# Reading a minibinder interface on an OHCU decarboxylase

The surface covered here combines the target's N-terminal tail, a loop carrying proline, methionine and tryptophan, and the helices beside them. The target is 2-oxo-4-hydroxy-4-carboxy-5-ureidoimidazoline (OHCU) decarboxylase from Acidobacteriota, possibly just one domain of it. The binder is a helical protein of 70 residues.

Target sequence: MPDFKDLDGPIEKLNRMSPDERRAALLSCCGSERWAEEVSGLLPMWDVGQLLILGERVWRELGREDWLEAFRAHPKIGERRAAATACEEARRWSEREQSRAREASTETLAALAEANREYEEKFGFIFIVCATGKSAEEMLSLLRARMRNDAETELRVAVEEQWRITELRIKKLLDV

Starting binder: MSEEEEKEYKRQIFENLVNFLKILVKDYAKEHSEEETEELIEKIFERVKEGASENPAETAVKALREELAQ

Structure prediction before any mutation:
């Protein structure tokens, strides 16, 4: 066994959790149960970089229904989230992630609500965007631009956006 | 954690690092012999060991990219 540097990095938080705790923590980062289970089975790991690389690989290789499961775990942009259906950590992270959007005018929030409904009618899933640092007006503009995508293209964009959200949540979970 | 548990933990970390390297070189392995693939894994592993890096996974990815660019 080679003599590696001491394992005292952020990844230790996950490495030392029980299997049940690992799955719960990972599920708070991404609402796909299959993703959380598969990534949990790859622990313990050496560093956060290994987790991010393997986590992204697992995510991209999932099936459509696994992706849609993860999408359904999010509140709609600009809408009050359902407090009883989300894990507590994911709710707190979603609130911070949308903090700038909540400052929008009543008119902008109404436009977002209508645009979200139209988007979901067209594509069959809610609008997924990594909202950190974006205003409601920016998100409305992005939504309207993405409405022009065909269904396959839009699914791939949503999958990419979900990974960006998951990546940020992993970093928040591990304080990095 | 007992001394025995700590040794098993480190063994698991090492085993999972080896599996990670195998994942990184999977496309290379499709086009090269088992011996060539093992040599690549050993080169990457030696760079990770020598680097004493805070980010062994990033070091492994960089090493792989450099080896494949040659």
């Amino acid at each position: 066994m080679p003599d590696f540097k001491d394992l005292d990095g952020p990844i230790e938080k996950l490495n030392r959790m029980s299997p049940d705790e690992r799955r719960a923590a990972l599920l708070s980062c991404c609402g796909s149960e299959r993703w959380a289970e598969e990534v949990s089975g790859l622990l313990p790991m050496w560093d956060v970089g290994q987790l991010l690389i393997l986590g992204e690989r697992v995510w991209r290789e999932l099936g459509r229904e696994d992706w849609l499961e993860a999408f359904r775990a999010h509140p709609k942009i600009g809408e009050r989230r359902a407090a009883a259906t989300a894990c507590e950590e994911a709710r707190r992270w979603s609130e911070r992630e949308q903090s700038r959007a909540r400052e929008a005018s009543t008119e902008t929030l109404a436009a977002l609500a209508e645009a979200n409904r139209e988007y979901e009618e067209k594509f069959g899933f809610i609008f997924i965007v990594c909202a950190t640092g974006k205003s409601a007006e920016e998100m409305l503009s992005l939504l309207r631009a993405r409405m022009r995508n065909d269904a396959e293209t839009e699914l791939r964009v949503a999958v990419e956006e979900q990974w960006r959200i998951t990546e940020l949540r992993i970093k928040k979970l591990l304080d990095v | 954690m007992s001394e025995e548990e700590e040794k098993e933990y480190k063994r698991q970390i090492f085993e999972n690092l080896v599996n990670f390297l195998k994942i990184l070189v999977k496309d290379y392995a499709k086009e090269h012999s088992e011996e060539e693939t093992e040599e690549l894994i050993e080169k990457i592993f030696e760079r990770v060991k020598e680097g004493a890096s805070e980010n062994p996974a990033e070091t492994a990815v960089k090493a792989l990219r450099e080896e494949l660019a040659q």

All structures and binding effects here are computed, and however reasonable they look, none has been measured. Each variant is built on the running best and compared with it. Substitutions are always in the binder.

## Ala52Gln

Ala52Gln is predicted to bind more tightly. Alanine at this spot in helix 2 has no stable contact, whereas the longer glutamine just reaches target Lys5. That extra reach toward the tail may help, though the contact is a thin explanation. Gln52 enters the running best.

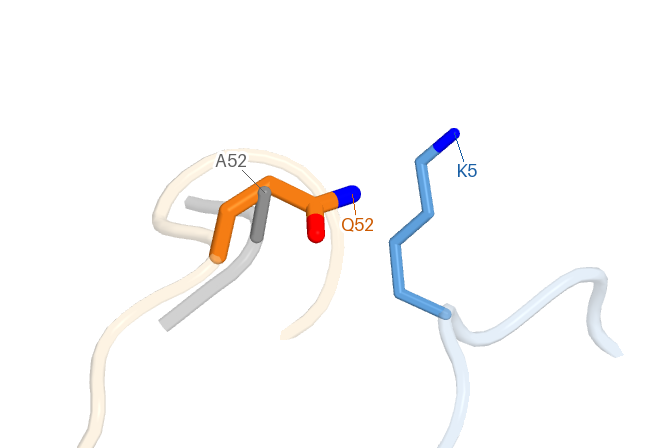
Ala52Gln beside target Lys5, with the old side chain gray, the new one orange and target residues blue. Only one of the repeated predictions is pictured each time, with dashes for its possible hydrogen bonds; the text goes by what most predictions agree on, which may be fewer bonds.

## Phe14Ala and Phe20Lys

Predicted affinity falls sharply with Phe14Ala and Phe20Lys, and the model cannot place the binder reliably. Both sites are in helix 1, where Phe14 lies against target Met1 and Pro2, and Phe20 against target Gln50, Ile53 and Leu54. Putting a charge on that largely hydrophobic patch is plausibly costly, but either substitution could contribute. Neither is kept.

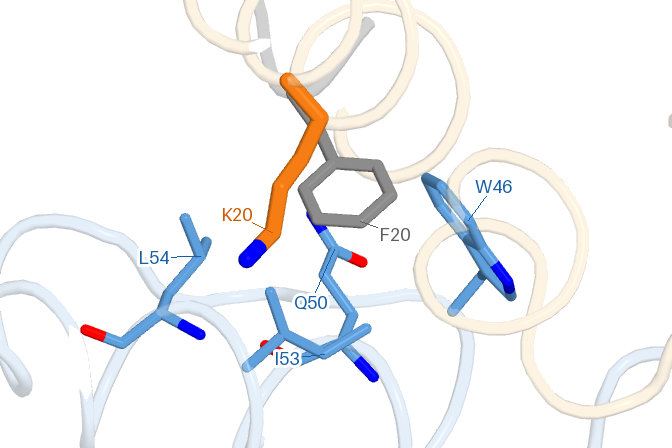
Phe20Lys, overlaid on the earlier design's pose, with target Trp46, Gln50, Ile53 and Leu54.

## Ile13Asp and Ala57Ile

With Ile13Asp and Ala57Ile, the binder is far less likely to bind, by the model, and has no dependable pose. Ile13 normally rests on target Pro44, Met45 and Trp46, where a carboxylate may be expensive to bury. Ala57, in helix 3, sits against target Gly49 and Gln50 and hydrogen-bonds through its backbone to target Asp47, so isoleucine may crowd it. Both are dropped.

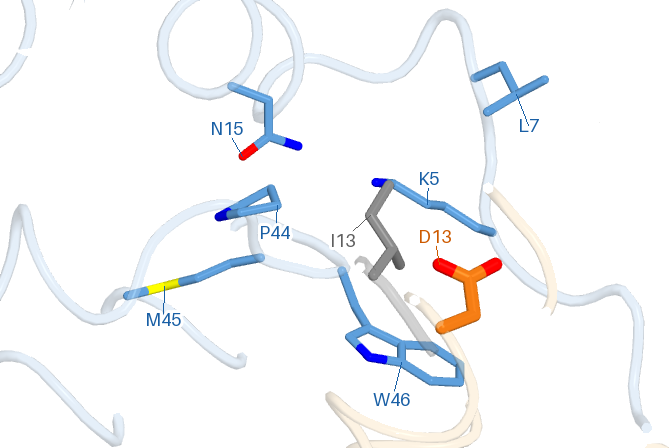
Ile13Asp near target Leu7, Pro44, Met45 and Trp46.

## Glu6Asn and Phe20Ala

Glu6Asn with Phe20Ala comes out far behind in the prediction, again without a trustworthy pose. Asparagine lacks the charge for Glu6's salt bridge to target Arg16, and alanine is too small to cover Phe20's patch. The two costs cannot be separated, and the pair is discarded.

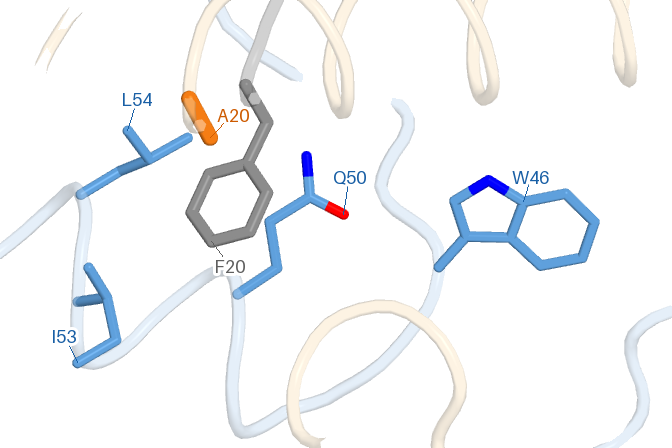
Phe20Ala with target Trp46, Gln50, Ile53 and Leu54.

## Gln12His

Gln12His is predicted to be harmful. Both side chains lean from helix 1 onto target Pro44, so the contacts do not explain the difference. Gln12 stays.

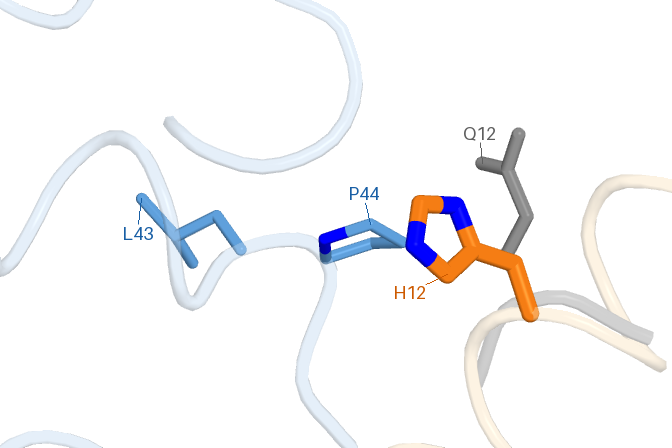
Gln12His beside target Leu43 and Pro44.

## Arg11Gln and Phe14Ser

Predicted affinity is about unchanged by Arg11Gln and Phe14Ser. Arg11 loses its contact with target Met1, and serine gives up Phe14's packing on target Met1 and Pro2. The binder also shifts, forming salt bridges from its Asp27 to target Arg57 and from its Arg65 to target Asp47, which may offset the losses. The running best stands.

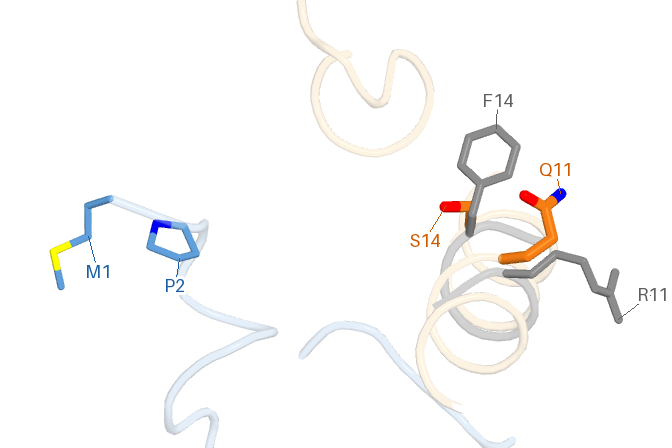
Phe14Ser and Arg11Gln with target Met1 and Pro2.

## Gly51Leu and Pro56Ala

Gly51Leu together with Pro56Ala comes out ahead in the prediction. Leu51 grazes target Lys5, where glycine had no lasting contact, while Ala56 gives up proline's packing on target Trp46 and Asp47. Binder Asp27 gains a salt bridge to target Arg57, binder Lys26 moves away from that same positive charge, and binder Phe14 comes off the tail.

Better charge pairing could explain the gain, as could a steadier helix 2, since leucine favors helices more than glycine does. Both substitutions are carried forward, with the credit undivided.

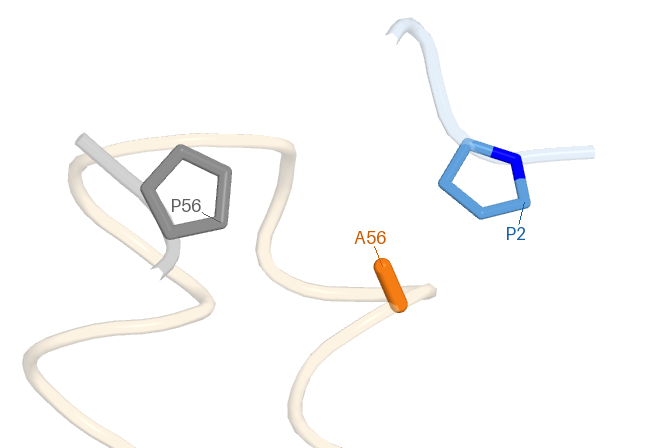
Pro56Ala and target Pro2, with the old binder overlaid on the new pose.

## Phe20Leu

On its own, Phe20Leu is predicted to bind more weakly. Leucine still touches target Gln50 and Leu54 but misses target Ile53, and binder Ile23 loses contact with target Arg57. New contacts from binder Lys10 to the tail do not compensate. The patch seems to need the breadth of a ring as well as hydrophobicity, so Phe20 remains.

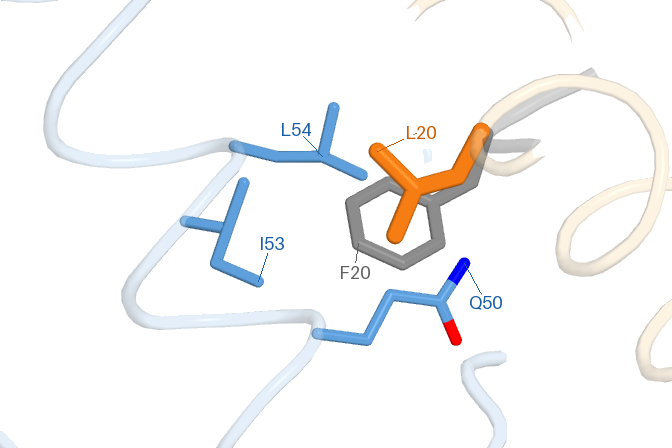
Phe20Leu against target Gln50, Ile53 and Leu54.

## Phe14Tyr and Leu17Gln

A large decrease in predicted affinity follows Phe14Tyr and Leu17Gln. Tyr14 only brushes target Phe4, from a position that had no stable contact. Gln17 keeps leucine's contact with target Trp46 and adds a hydrogen bond to target Gln50, but binder Asn16 loses its backbone bond to that glutamine, and binder Gln52 leaves the tryptophan.

A polar amide may be a poor replacement for leucine against an indole ring, although tyrosine's share is unknown. Neither is retained.

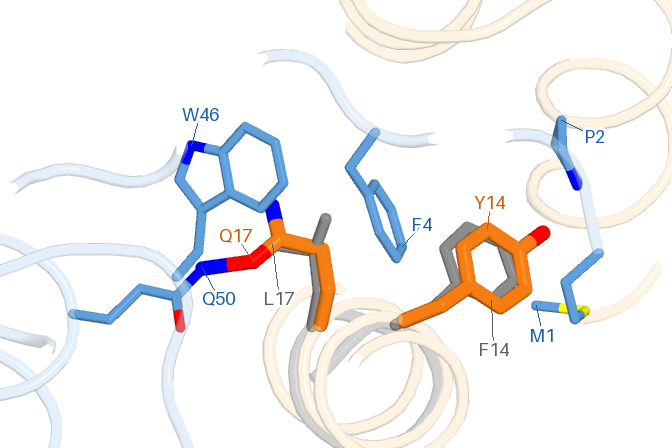
Leu17Gln and Phe14Tyr with target Phe4, Trp46 and Gln50.

## Glu6Ile and Ile23Val

The combination of Glu6Ile and Ile23Val is less likely to bind, by the model. The salt bridge to target Arg16 disappears, as does binder Tyr9's packing on that arginine, while Val23 still meets target Arg57. The lost charge pair is the more visible suspect, but it is not tested alone. Both are set aside.

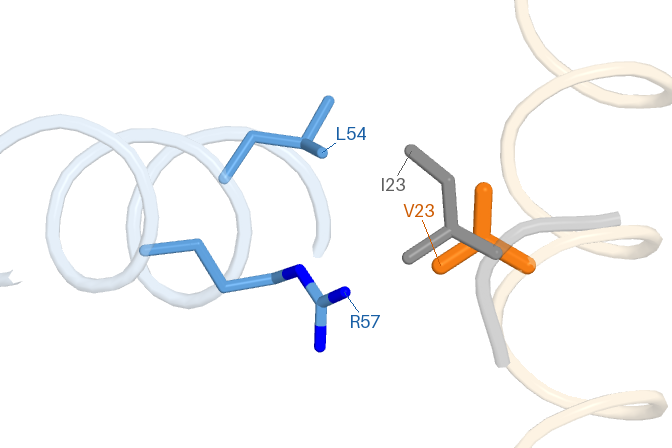
Ile23Val near target Leu54 and Arg57.

## Arg11Tyr and Phe14Arg

Arg11Tyr and Phe14Arg come out behind in the prediction. Neither original residue holds the target steadily in the running best. Tyr11 does not either, and Arg14 makes only glancing contact with target Met1. The contacts offer no clear cause, and the pair is not adopted.

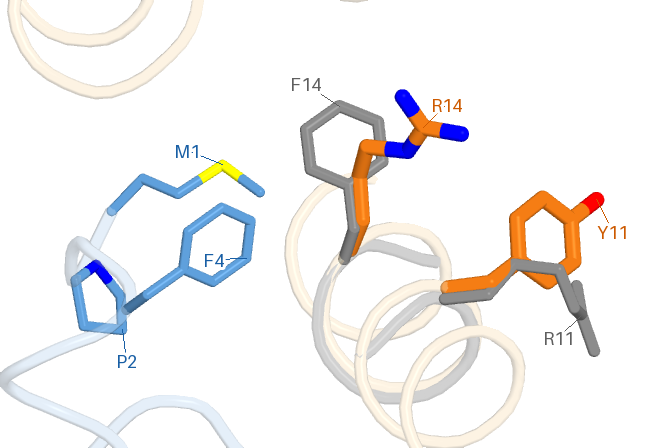
Phe14Arg and Arg11Tyr with target Met1, Pro2 and Phe4.

## Ile13Val

Ile13Val is predicted to be harmless. Valine preserves the packing on target Leu7, Pro44 and Trp46 and loses only target Met45, suggesting that the site tolerates a little less bulk. With no gain, the running best keeps isoleucine.

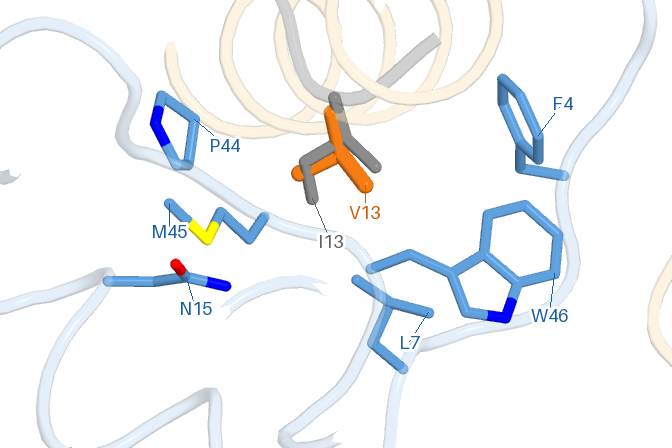
Ile13Val among target Leu7, Pro44, Met45 and Trp46.

## Tyr9Gln

Tyr9Gln comes out roughly level in the prediction. Tyrosine hydrogen-bonds to target Glu12 and Asn15 and packs on both, along with target Arg16 and Pro44. Glutamine bonds to the Asn15 backbone and keeps the Asn15 and Pro44 packing, while binder Glu6 loses its salt bridge. Apparently neither the ring nor that bridge is indispensable, but the variant is not taken up.

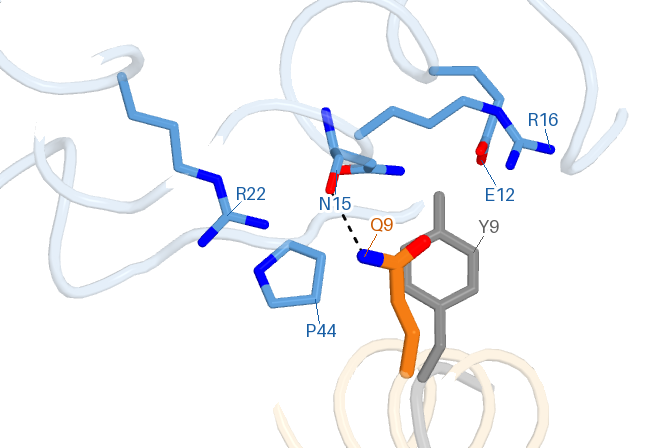
Tyr9Gln with target Glu12, Asn15, Arg16 and Pro44.

## Arg11Ile

Arg11Ile makes no real difference to predicted affinity. That fits a helix 1 position where neither side chain has a lasting contact with the target. Arg11 stays.

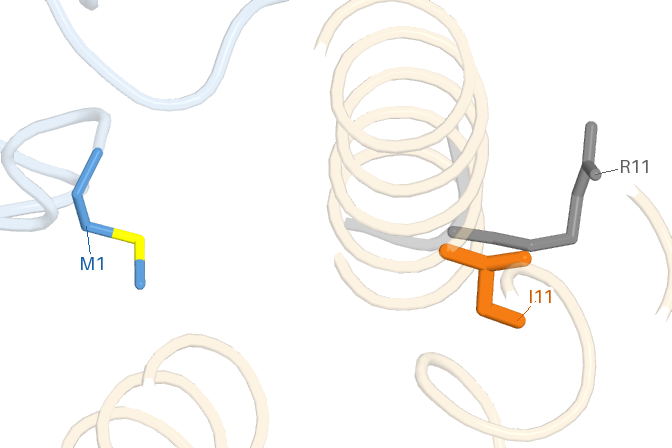
Arg11Ile near target Met1.

## Phe14Thr

Predicted affinity decreases with Phe14Thr. Neither residue engages the target steadily, so the contacts give no reason. Beta-branched threonine may suit the binder's helix less well, but that is conjecture. Phenylalanine is retained.

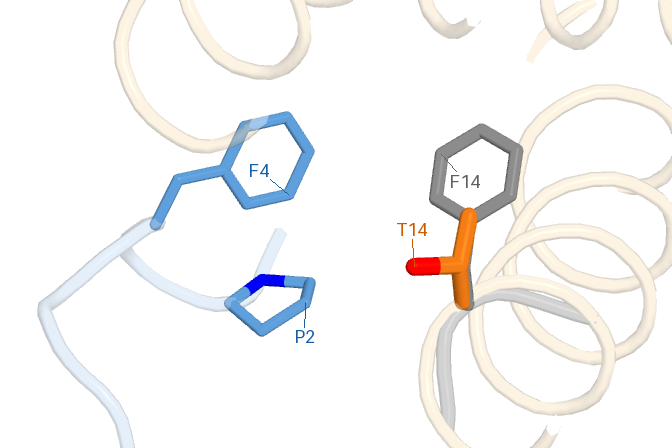
Phe14Thr with target Pro2 and Phe4.

## Asn16Tyr and Ile23Leu

Asn16Tyr plus Ile23Leu is predicted to be very harmful, and no convincing pose emerges. Asn16 hydrogen-bonds to the backbone of target Leu42 and Pro44, an arrangement that suits a compact amide and that bulky tyrosine probably cannot copy. Ile23Leu is a milder change, next to target Arg57, though the pair isolates neither. The variant is dropped.

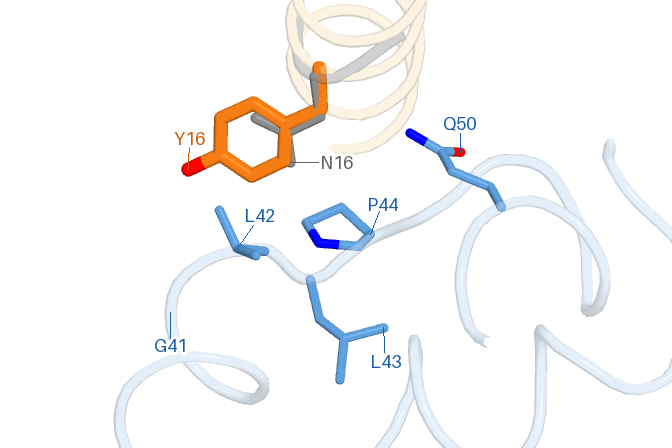
Asn16Tyr with target Leu42, Pro44 and Gln50.

## Phe14Trp

Phe14Trp is about as likely to bind as the running best, by the model. The larger ring reaches target Met1, Pro2 and Phe4, where phenylalanine has no stable hold. Binder Lys10 gains a salt bridge to target Asp6, but binder Glu6 also approaches that negative charge. More contact with the tail evidently need not bring a benefit, and Phe14 remains.

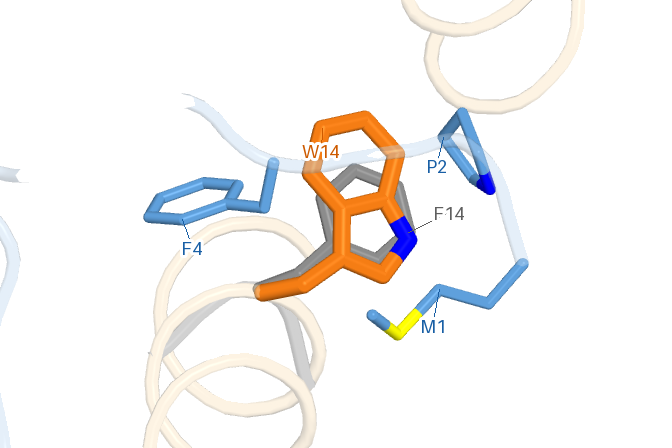
Phe14Trp against target Met1, Pro2 and Phe4.

## Ile13Gln and Ile23Leu

Predicted affinity increases with Ile13Gln and Ile23Leu. Gln13 gives up isoleucine's contacts with target Leu7 and Trp46, keeps those with target Pro44 and Met45, and hydrogen-bonds to target Glu12 and the Met45 backbone. Leu23 lies against target Arg57 as isoleucine did, and binder Lys10 gains a bond to the backbone of target Phe4.

A neutral amide can donate hydrogen bonds here, whereas aspartate would bring negative charge near target Glu12. That may explain their different outcomes, though neither is tested alone. Leu23's presence in this variant also points to Asn16Tyr as the likelier cause of the earlier collapse. Both substitutions are kept.

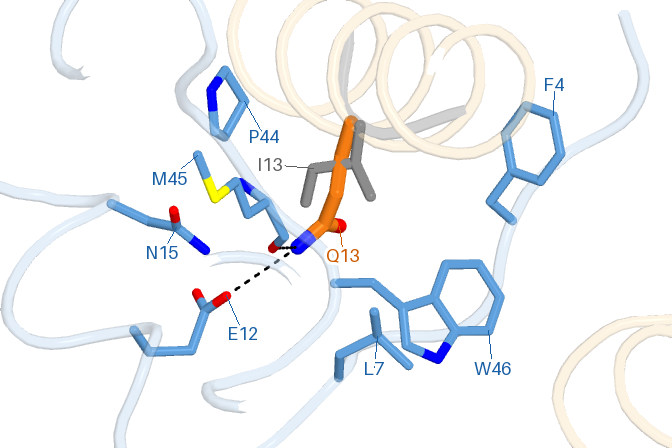
Ile13Gln with target Glu12, Pro44, Met45 and Trp46.

## What the predictions favor on this target

The best design overall carries Ile13Gln, Ile23Leu, Gly51Leu, Ala52Gln and Pro56Ala. It comes out far ahead of the start in the prediction, with a confidently modelled interface.

Final binder: MSEEEEKEYKRQQFENLVNFLKLLVKDYAKEHSEEETEELIEKIFERVKELQSENAAETAVKALREELAQ

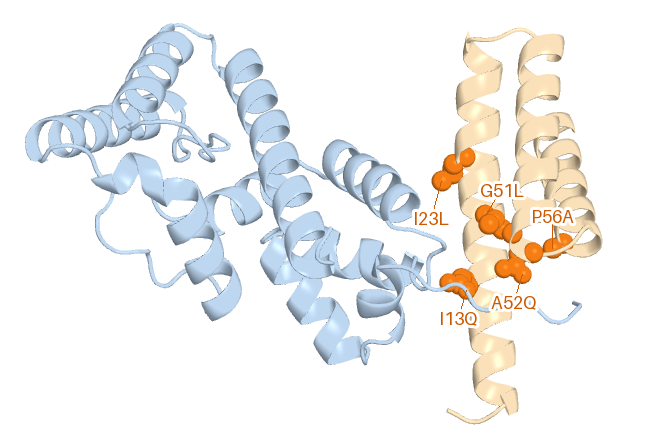
The final complex, with the target pale blue, the binder pale orange and side chains that differ from the start as orange spheres.

Binder helix 1 carries most of the interface. The predictions favor phenylalanine at position 20 over target Gln50, Ile53 and Leu54, a small amide at 16 for the loop backbone, and leucine at 17 against target Trp46, although the evidence for the last two comes from paired substitutions. Position 13 accepts a branched hydrophobic residue or a glutamine with hydrogen-bond partners, and position 12 prefers glutamine to histidine.

Around this core, binder Glu6 and Asp27 pair with target Arg16 and Arg57, and binder Lys10 with target Asp6. In helix 2, Leu51 and Gln52 end up against target Trp46, with Gln52 also bonding to the tail's backbone. Positions 9 and 11 allow some freedom, while extra bulk at 14 brings no predicted gain.

The predictions argue against shrinking position 20 or putting threonine at 14. Less certainly, they also argue against charge at 13 or 20, a large ring at 16, and a polar residue at 17.